Researcher: The target is a MarR family transcriptional regulator from Cytophagia.

Target sequence: MSDEEFDVMDELYFVQPFDYLIEELEMTASELKEVLRGLLKRGWIKCFYNMNDEVFEDQLDFENAFQDYYYLATKTGLLAHNGR

Starting antibody Fv: VH: QVQLVQSGAEVKKPGASVKVSCKASGYTFTGYIMNWVRQAPRQGLEWMGMIDPKYGFTRYAQKFKDRVTMTRDTSTSTVYMELSSLRSEDTAVYYCARLLYGFLKGSGDYWGQGTLVTVSS VL: DIVMTQTPLSLSVTPGQPASISCRSSESLDESDGNSLLYWYLHKPGQPPQLLIYLISNRYSGVPDRFSGSGSGTDFTLKISRVEAEDVGVYYCMQVGNMTITFGGGTKVEIK

Predicted structure:
Amino acid sequence: MSDEEFDVMDELYFVQPFDYLIEELEMTASELKEVLRGLLKRGWIKCFYNMNDEVFEDQLDFENAFQDYYYLATKTGLLAHNGR
Amino acid sequence: QVQLVQSGAEVKKPGASVKVSCKASGYTFTGYIMNWVRQAPRQGLEWMGMIDPKYGFTRYAQKFKDRVTMTRDTSTSTVYMELSSLRSEDTAVYYCARLLYGFLKGSGDYWGQGTLVTVSS
Amino acid sequence: DIVMTQTPLSLSVTPGQPASISCRSSESLDESDGNSLLYWYLHKPGQPPQLLIYLISNRYSGVPDRFSGSGSGTDFTLKISRVEAEDVGVYYCMQVGNMTITFGGGTKVEIK
């Protein structure tokens, strides 16, 4: 897990909108998109439409909707985060 | 500086509704979930619910689900909590709060000053 | 919803002596979804609640080092190594998980 990935995972113990991550991490949207893409591909995070409704794989449109999603670390992602 | 400034104290009759406001400043309003917490006299703290200010999505504590509505106005950076069908046991101090959810040091724990709502005949 | 049970309900402590407050969750915070979070707050009359400890054991900014938190699973503890007059108030554990928040019932700390 890279330093950038680790820092993003530190903020996803609770479901958070994209704008939270931008504010807390001071990354550009392009930089954060790249990190989130890697985390999502590895199954270390998952996406939500809102605080209540998960985006499932067949509905996921990360490349176009990433700024509108909420993110949450998966149990697998937290295990990898803690094992760094 | 992050500030959460709430509307003033209210006195209501049973059966009425109350709407408390919380105006946020000093941070990106749409990036942070806002919570409402209350404390009745001689009672503990109770979480009432939360709102995502960007999209207006809400999650309510089961106890309040049928009587509480949380909304926001992004143009004024203000969240609202409305509690309907008031009872005497709803007499409490109501707080808005932006809670700390991660390890980041720039994030903080911020509470409004509280709003006393008194429900009496 | 997760239920948080605090003990004791109140403490009367001689100044300078230690205090210990327990919080027990109805479900393991390590095993439920891996995302449950545990916090400690102090609530003084006339003030908003103030955060002491976040994520089980991390002291919030400005919190004296006489406060420490520990625990895992279902059992969590806040310790005050030397109680001072300014520590009087009601202490709450708070859990964040499954996109809901639950407070413990509170522990009132007084000076003898």

Modeller: Every structure and binding outcome here is computed rather than measured.

Researcher: With each chain numbered sequentially, heavy and light residues marked H: and L:, and target residues unprefixed, how does H:Gly31→His with H:Lys54→Tyr fare against the start?

Modeller: It fares far worse in the predictions. H:Gly31 in CDR-H1 only brushes Pro17, Asp19 and Tyr20, while H:Lys54 in CDR-H2 forms a salt bridge with Asp19. The variant has no reliable pose. Losing the charge pair or adding bulk could be responsible, but the mutations cannot be judged separately.

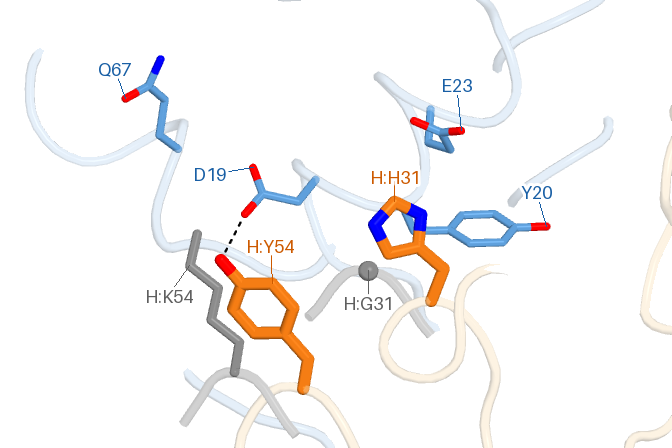
H:Gly31→His and H:Lys54→Tyr near Asp19, Tyr20 and Glu23, with old side chains gray, new ones orange and target residues blue. Here and below, any dashes link polar atoms that lie close in one sampled model; only those that persist from model to model count as bonds in the text.

Researcher: Is L:Leu37→Ile predicted to bind more strongly?

Modeller: No, it appears comparable, so the parent sequence stays. This CDR-L1 leucine rests against Tyr13, whereas isoleucine keeps no consistent contact, suggesting that this packing contributes little.

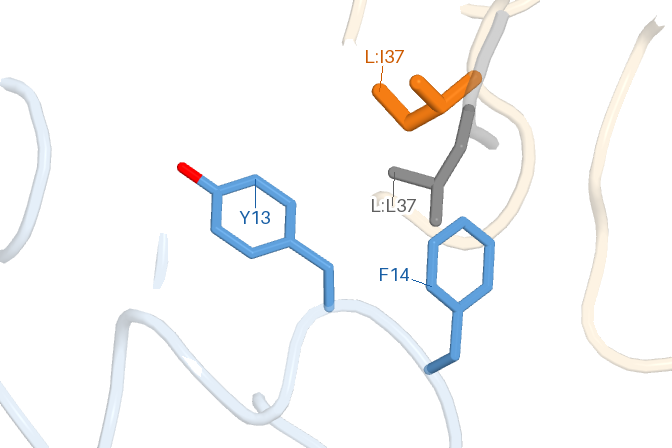
L:Leu37→Ile beside Tyr13 and Phe14.

Researcher: How does L:Asn35→Met stack up against the parent sequence?

Modeller: Far behind on predicted binding. The CDR-L1 asparagine lies against Tyr13 and hydrogen-bonds to the Ala73 backbone. Methionine's longer, nonpolar side chain is poorly suited to that bond, a plausible cause, though the variant cannot be placed confidently.

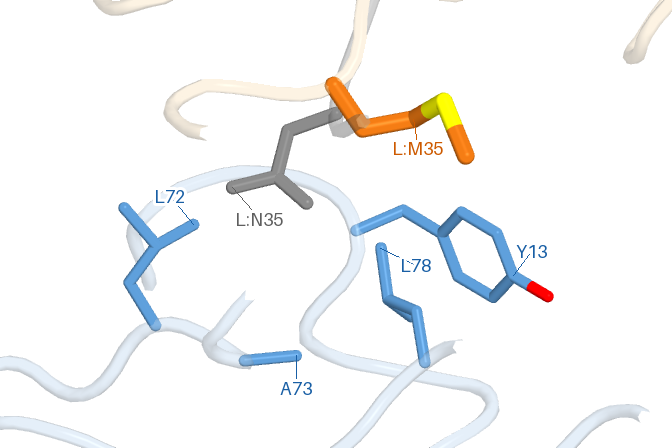
L:Asn35→Met laid onto the parent's pose, near Tyr13, Ala73 and Leu78.

Researcher: Briefly, how does H:Ile33→Phe fare?

Modeller: It is predicted to fare better and becomes the parent sequence. In CDR-H1, isoleucine meets only Met51, while phenylalanine also reaches Phe14, Val15 and Tyr70. The ring probably fills this hydrophobic patch more fully. Elsewhere, L:Asn35 gains packing against Leu78, and H:Asp52 loses it against Met51.

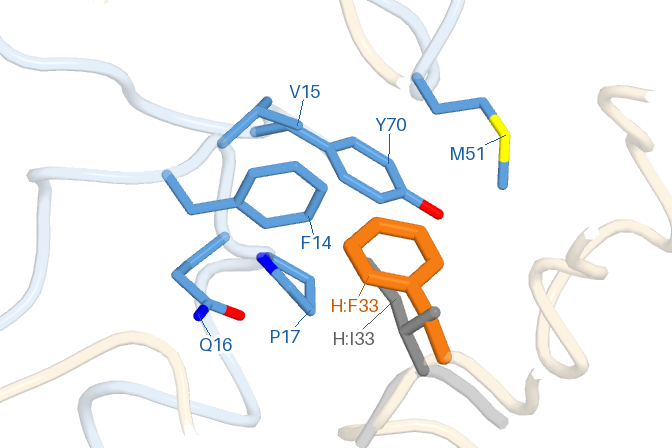
H:Ile33→Phe among Phe14, Val15, Met51 and Tyr70.

Researcher: Is H:Arg59→Asn with L:Leu37→Trp expected to bind more strongly?

Modeller: No, predicted binding is far weaker, and neither is kept. H:Arg59 in CDR-H2 hydrogen-bonds to Asn52, and L:Leu37 contacts Tyr13. Asparagine may be too short or tryptophan too bulky, but this round yields no dependable pose and isolates neither.

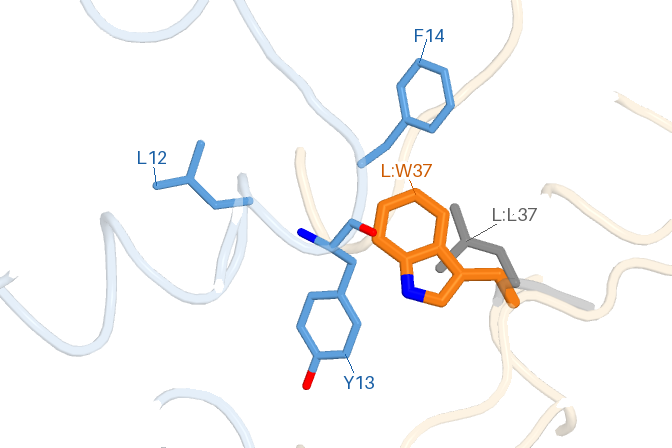
L:Leu37→Trp overlaid on the parent's pose, beside Leu12, Tyr13 and Phe14.

Researcher: Where does H:Tyr32→Met stand against the parent sequence?

Modeller: Behind it in modelled binding, so tyrosine stays. This CDR-H1 ring sits against Tyr20, Glu23 and Glu24 and hydrogen-bonds to Glu24. Methionine still meets Tyr20 and Glu24 but loses the bond and the Glu23 contact, which probably explains the drop.

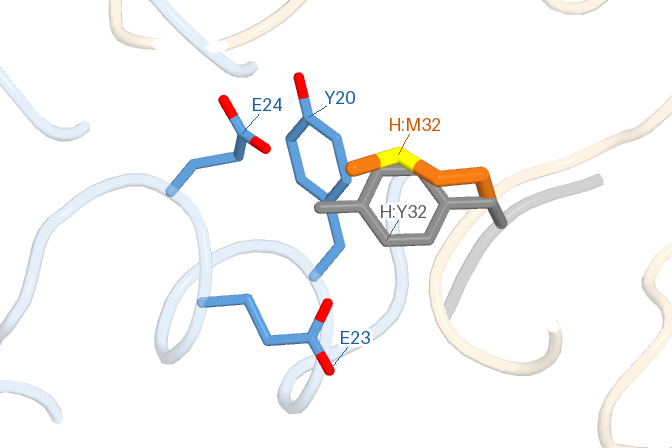
H:Tyr32→Met with Tyr20, Glu23 and Glu24.

Researcher: Could you describe how H:Gly106→Lys fares?

Modeller: It fares better in the predictions and is carried forward. The CDR-H3 glycine grazes Glu24, whereas lysine packs against it and adds a backbone hydrogen bond. Positive charge may also suit this acidic surface. Farther away, L:Asp33 gains a salt bridge with Lys46 and packing against Lys46 and Thr74, while L:Met99 loses contact with Phe14, so the benefit may be partly indirect.

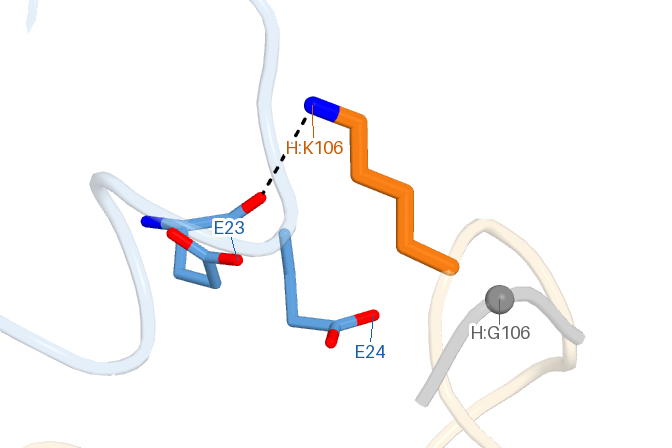
H:Gly106→Lys beside Glu23 and Glu24.

Researcher: Does H:Gly102→Pro strengthen predicted binding?

Modeller: No, it appears far weaker and is dropped. This CDR-H3 glycine lightly touches Asp10, Glu11 and Tyr20, and the variant has no trustworthy pose. Those slight contacts explain little, but proline may prevent a backbone shape the loop needs.

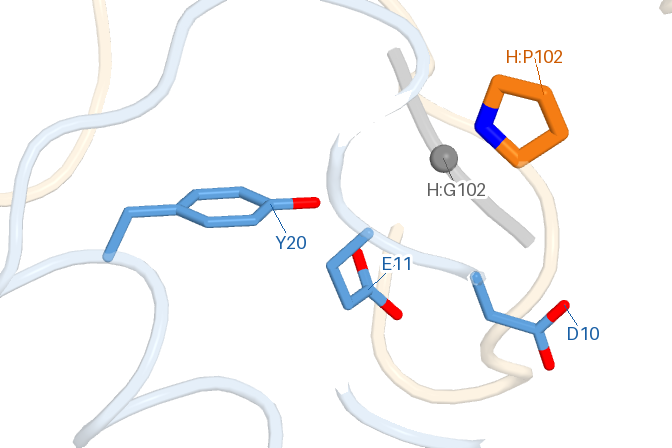
H:Gly102→Pro near Asp10, Glu11 and Tyr20.

Researcher: How does H:Gly102→Leu with L:Leu37→Lys stack up?

Modeller: Far behind in predicted binding, so the parent sequence stands. Without a reliable pose, I can only infer that leucine crowds the space near Asp10, Glu11 and Tyr20, or that a charge suits Tyr13 poorly. The proline round also suggests H:Gly102 is sensitive, but either mutation could be responsible here.

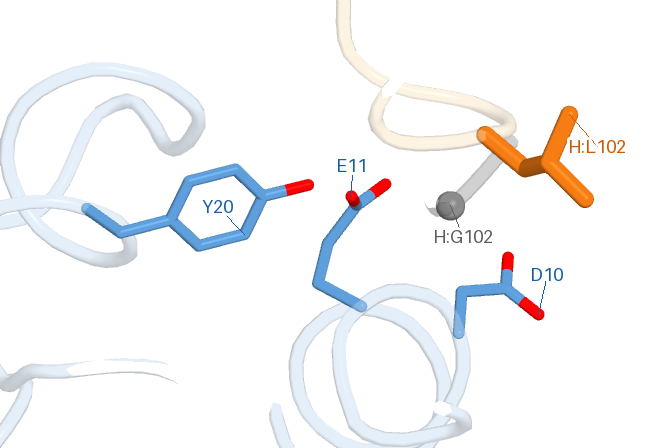
H:Gly102→Leu laid onto the parent's pose, near Asp10, Glu11 and Tyr20.

Researcher: How does H:Gly31→Asn fare by comparison?

Modeller: Better, by prediction, and it joins the parent sequence. Where glycine made only glancing contact, asparagine nestles against Asp19 and hydrogen-bonds to its backbone and to Glu23. A compact hydrogen-bond donor seems to suit this acidic spot. Meanwhile, H:Phe103 gains a backbone-to-backbone hydrogen bond with Asp10, and H:Tyr55 loses its bond to Asp68.

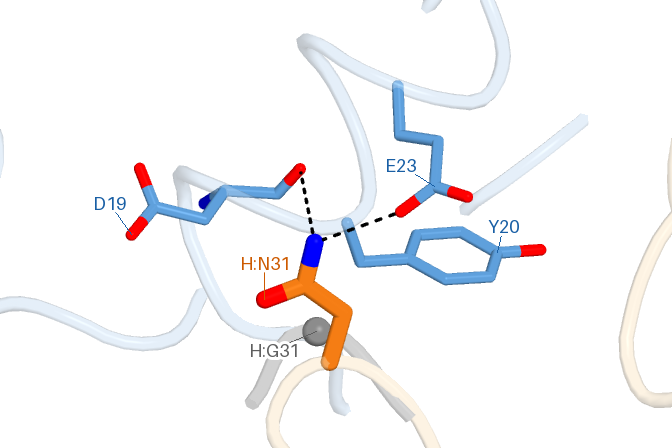
H:Gly31→Asn with Asp19, Tyr20 and Glu23.

Researcher: Is H:Phe103→Tyr predicted to bind more tightly?

Modeller: No, it looks comparable, and phenylalanine stays. Either ring at this CDR-H3 position lies against Asp10 and Tyr13, with the same backbone bond to Asp10. The hydroxyl finds no evident partner.

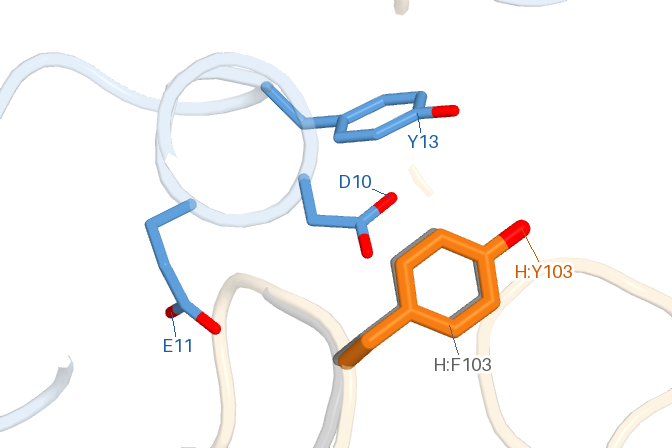
H:Phe103→Tyr beside Asp10, Glu11 and Tyr13.

Researcher: How does H:Thr28→Glu measure up?

Modeller: Roughly level in computed binding, so it is not adopted. In CDR-H1, threonine's hydrogen bond to Glu23 gives way to simple packing. Neither losing that bond nor bringing like charges together seems costly here.

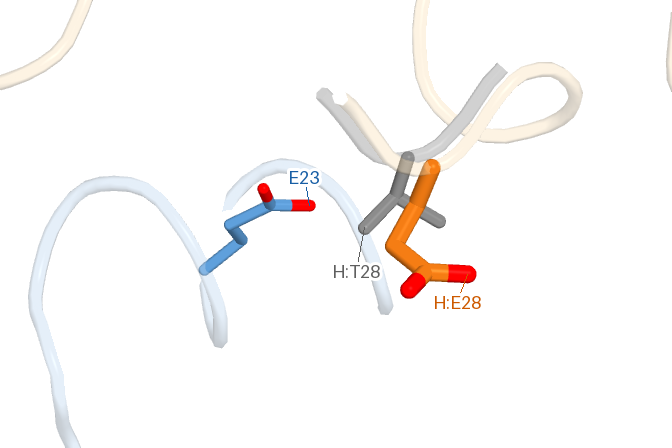
H:Thr28→Glu next to Glu23.

Researcher: How does H:Asp52→Phe with H:Phe103→Ile fare?

Modeller: Far worse in the predictions, and both are discarded. In CDR-H2, phenylalanine contacts Pro17 and Tyr70 but lacks aspartate's hydrogen bond to Tyr70. H:Tyr55 also loses its Tyr70 packing, and H:Thr58 its backbone bond to Asn52. H:Ile103 retains the Asp10 and Tyr13 contacts, which points toward a disturbed CDR-H2, although neither mutation is isolated.

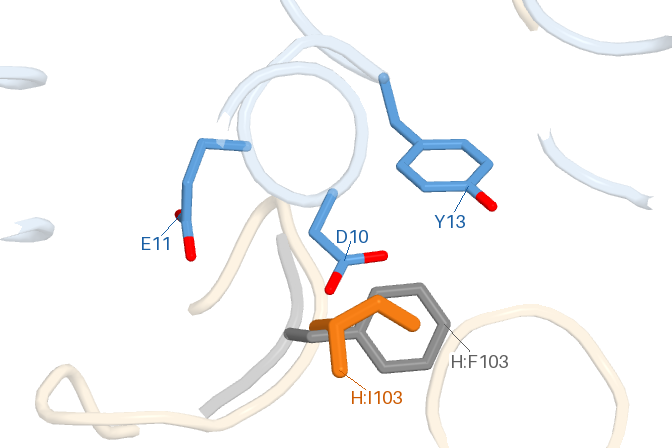
H:Phe103→Ile with Asp10, Glu11 and Tyr13.

Researcher: Is stronger binding expected from H:Ser107→Asn?

Modeller: No, it appears comparable, so serine remains. Both make a backbone hydrogen bond from CDR-H3 to Glu24. Asparagine adds packing there and a hydrogen bond to Tyr20, while H:Arg59 gains one to the Met51 backbone. The contacts do not explain the lack of benefit.

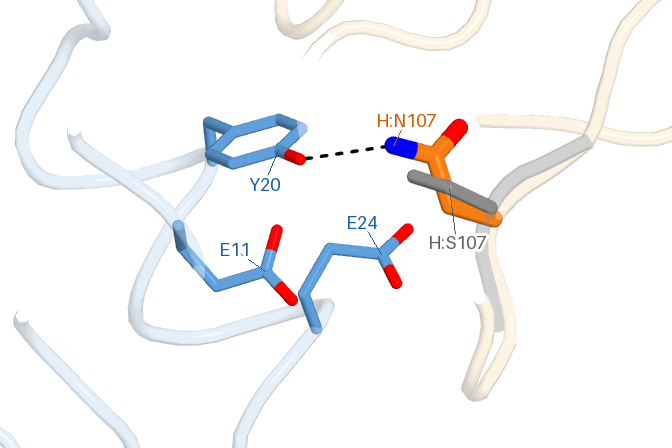
H:Ser107→Asn near Glu11, Tyr20 and Glu24.

Researcher: How does H:Tyr55→Asn with H:Phe57→Gly stack up against the parent sequence?

Modeller: Ahead on predicted binding, and both CDR-H2 mutations are kept. Asparagine replaces tyrosine's packing against Tyr70 with a hydrogen bond. Glycine gives up phenylalanine's packing against Asn50 and Met51, merely skimming Met51. H:Arg59 now lies against Met51 and hydrogen-bonds to its backbone, and H:Lys54 reaches Pro17. Removing the rings may let neighbours settle closer, but the credit belongs to the pair.

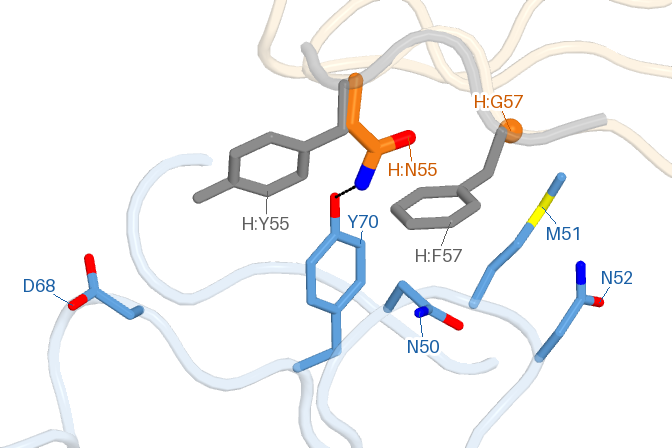
H:Tyr55→Asn and H:Phe57→Gly near Asn50, Met51 and Tyr70.

Researcher: Which design ranks best overall?

Modeller: The one carrying H:Gly31→Asn, H:Ile33→Phe, H:Tyr55→Asn, H:Phe57→Gly and H:Gly106→Lys. It is predicted to bind far better than the start, with a confidently modelled interface.

Its sequence: VH: QVQLVQSGAEVKKPGASVKVSCKASGYTFTNYFMNWVRQAPRQGLEWMGMIDPKNGGTRYAQKFKDRVTMTRDTSTSTVYMELSSLRSEDTAVYYCARLLYGFLKKSGDYWGQGTLVTVSS VL: DIVMTQTPLSLSVTPGQPASISCRSSESLDESDGNSLLYWYLHKPGQPPQLLIYLISNRYSGVPDRFSGSGSGTDFTLKISRVEAEDVGVYYCMQVGNMTITFGGGTKVEIK

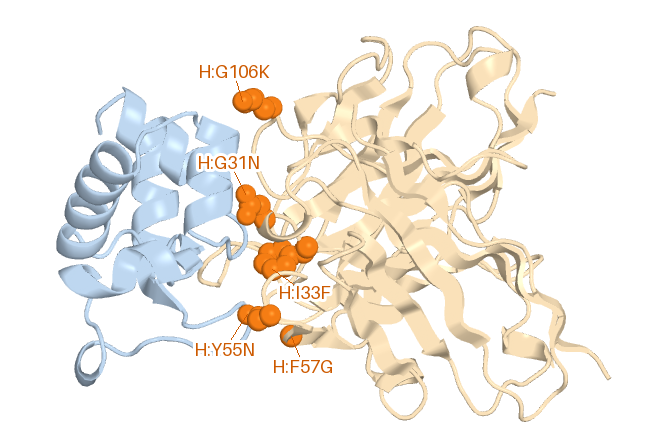
The whole final complex, with the target pale blue, the binder pale orange and side chains that differ from the start as orange spheres.

Researcher: What does this target want from a binder?

Modeller: The predictions favor an aromatic ring at H:33 against Phe14, Met51 and Tyr70, and hydrogen-bond donors, H:Asn31 and H:Tyr32, along the acidic helix bearing Asp19, Glu23 and Glu24. Complementary charge also features in the best design: H:Lys54 pairs with Asp19, H:Lys105 with Asp7 and Asp10, and H:Lys106 with Glu26, while L:Glu31 and L:Asp33 meet Lys75 and Lys46 respectively.

Around Tyr70, they favor compact polar residues, H:Asp52 and H:Asn55, the latter together with H:Gly57. They tolerate glutamate at H:28, tyrosine at H:103, asparagine at H:107 and isoleucine at L:37, without clear gain. They argue for keeping H:Gly102 and L:Asn35, and against methionine at H:32. On the less certain evidence of paired mutations, they also discourage aromatic rings at H:52 and H:54, shortening H:Arg59, and bulky or charged replacements for L:Leu37.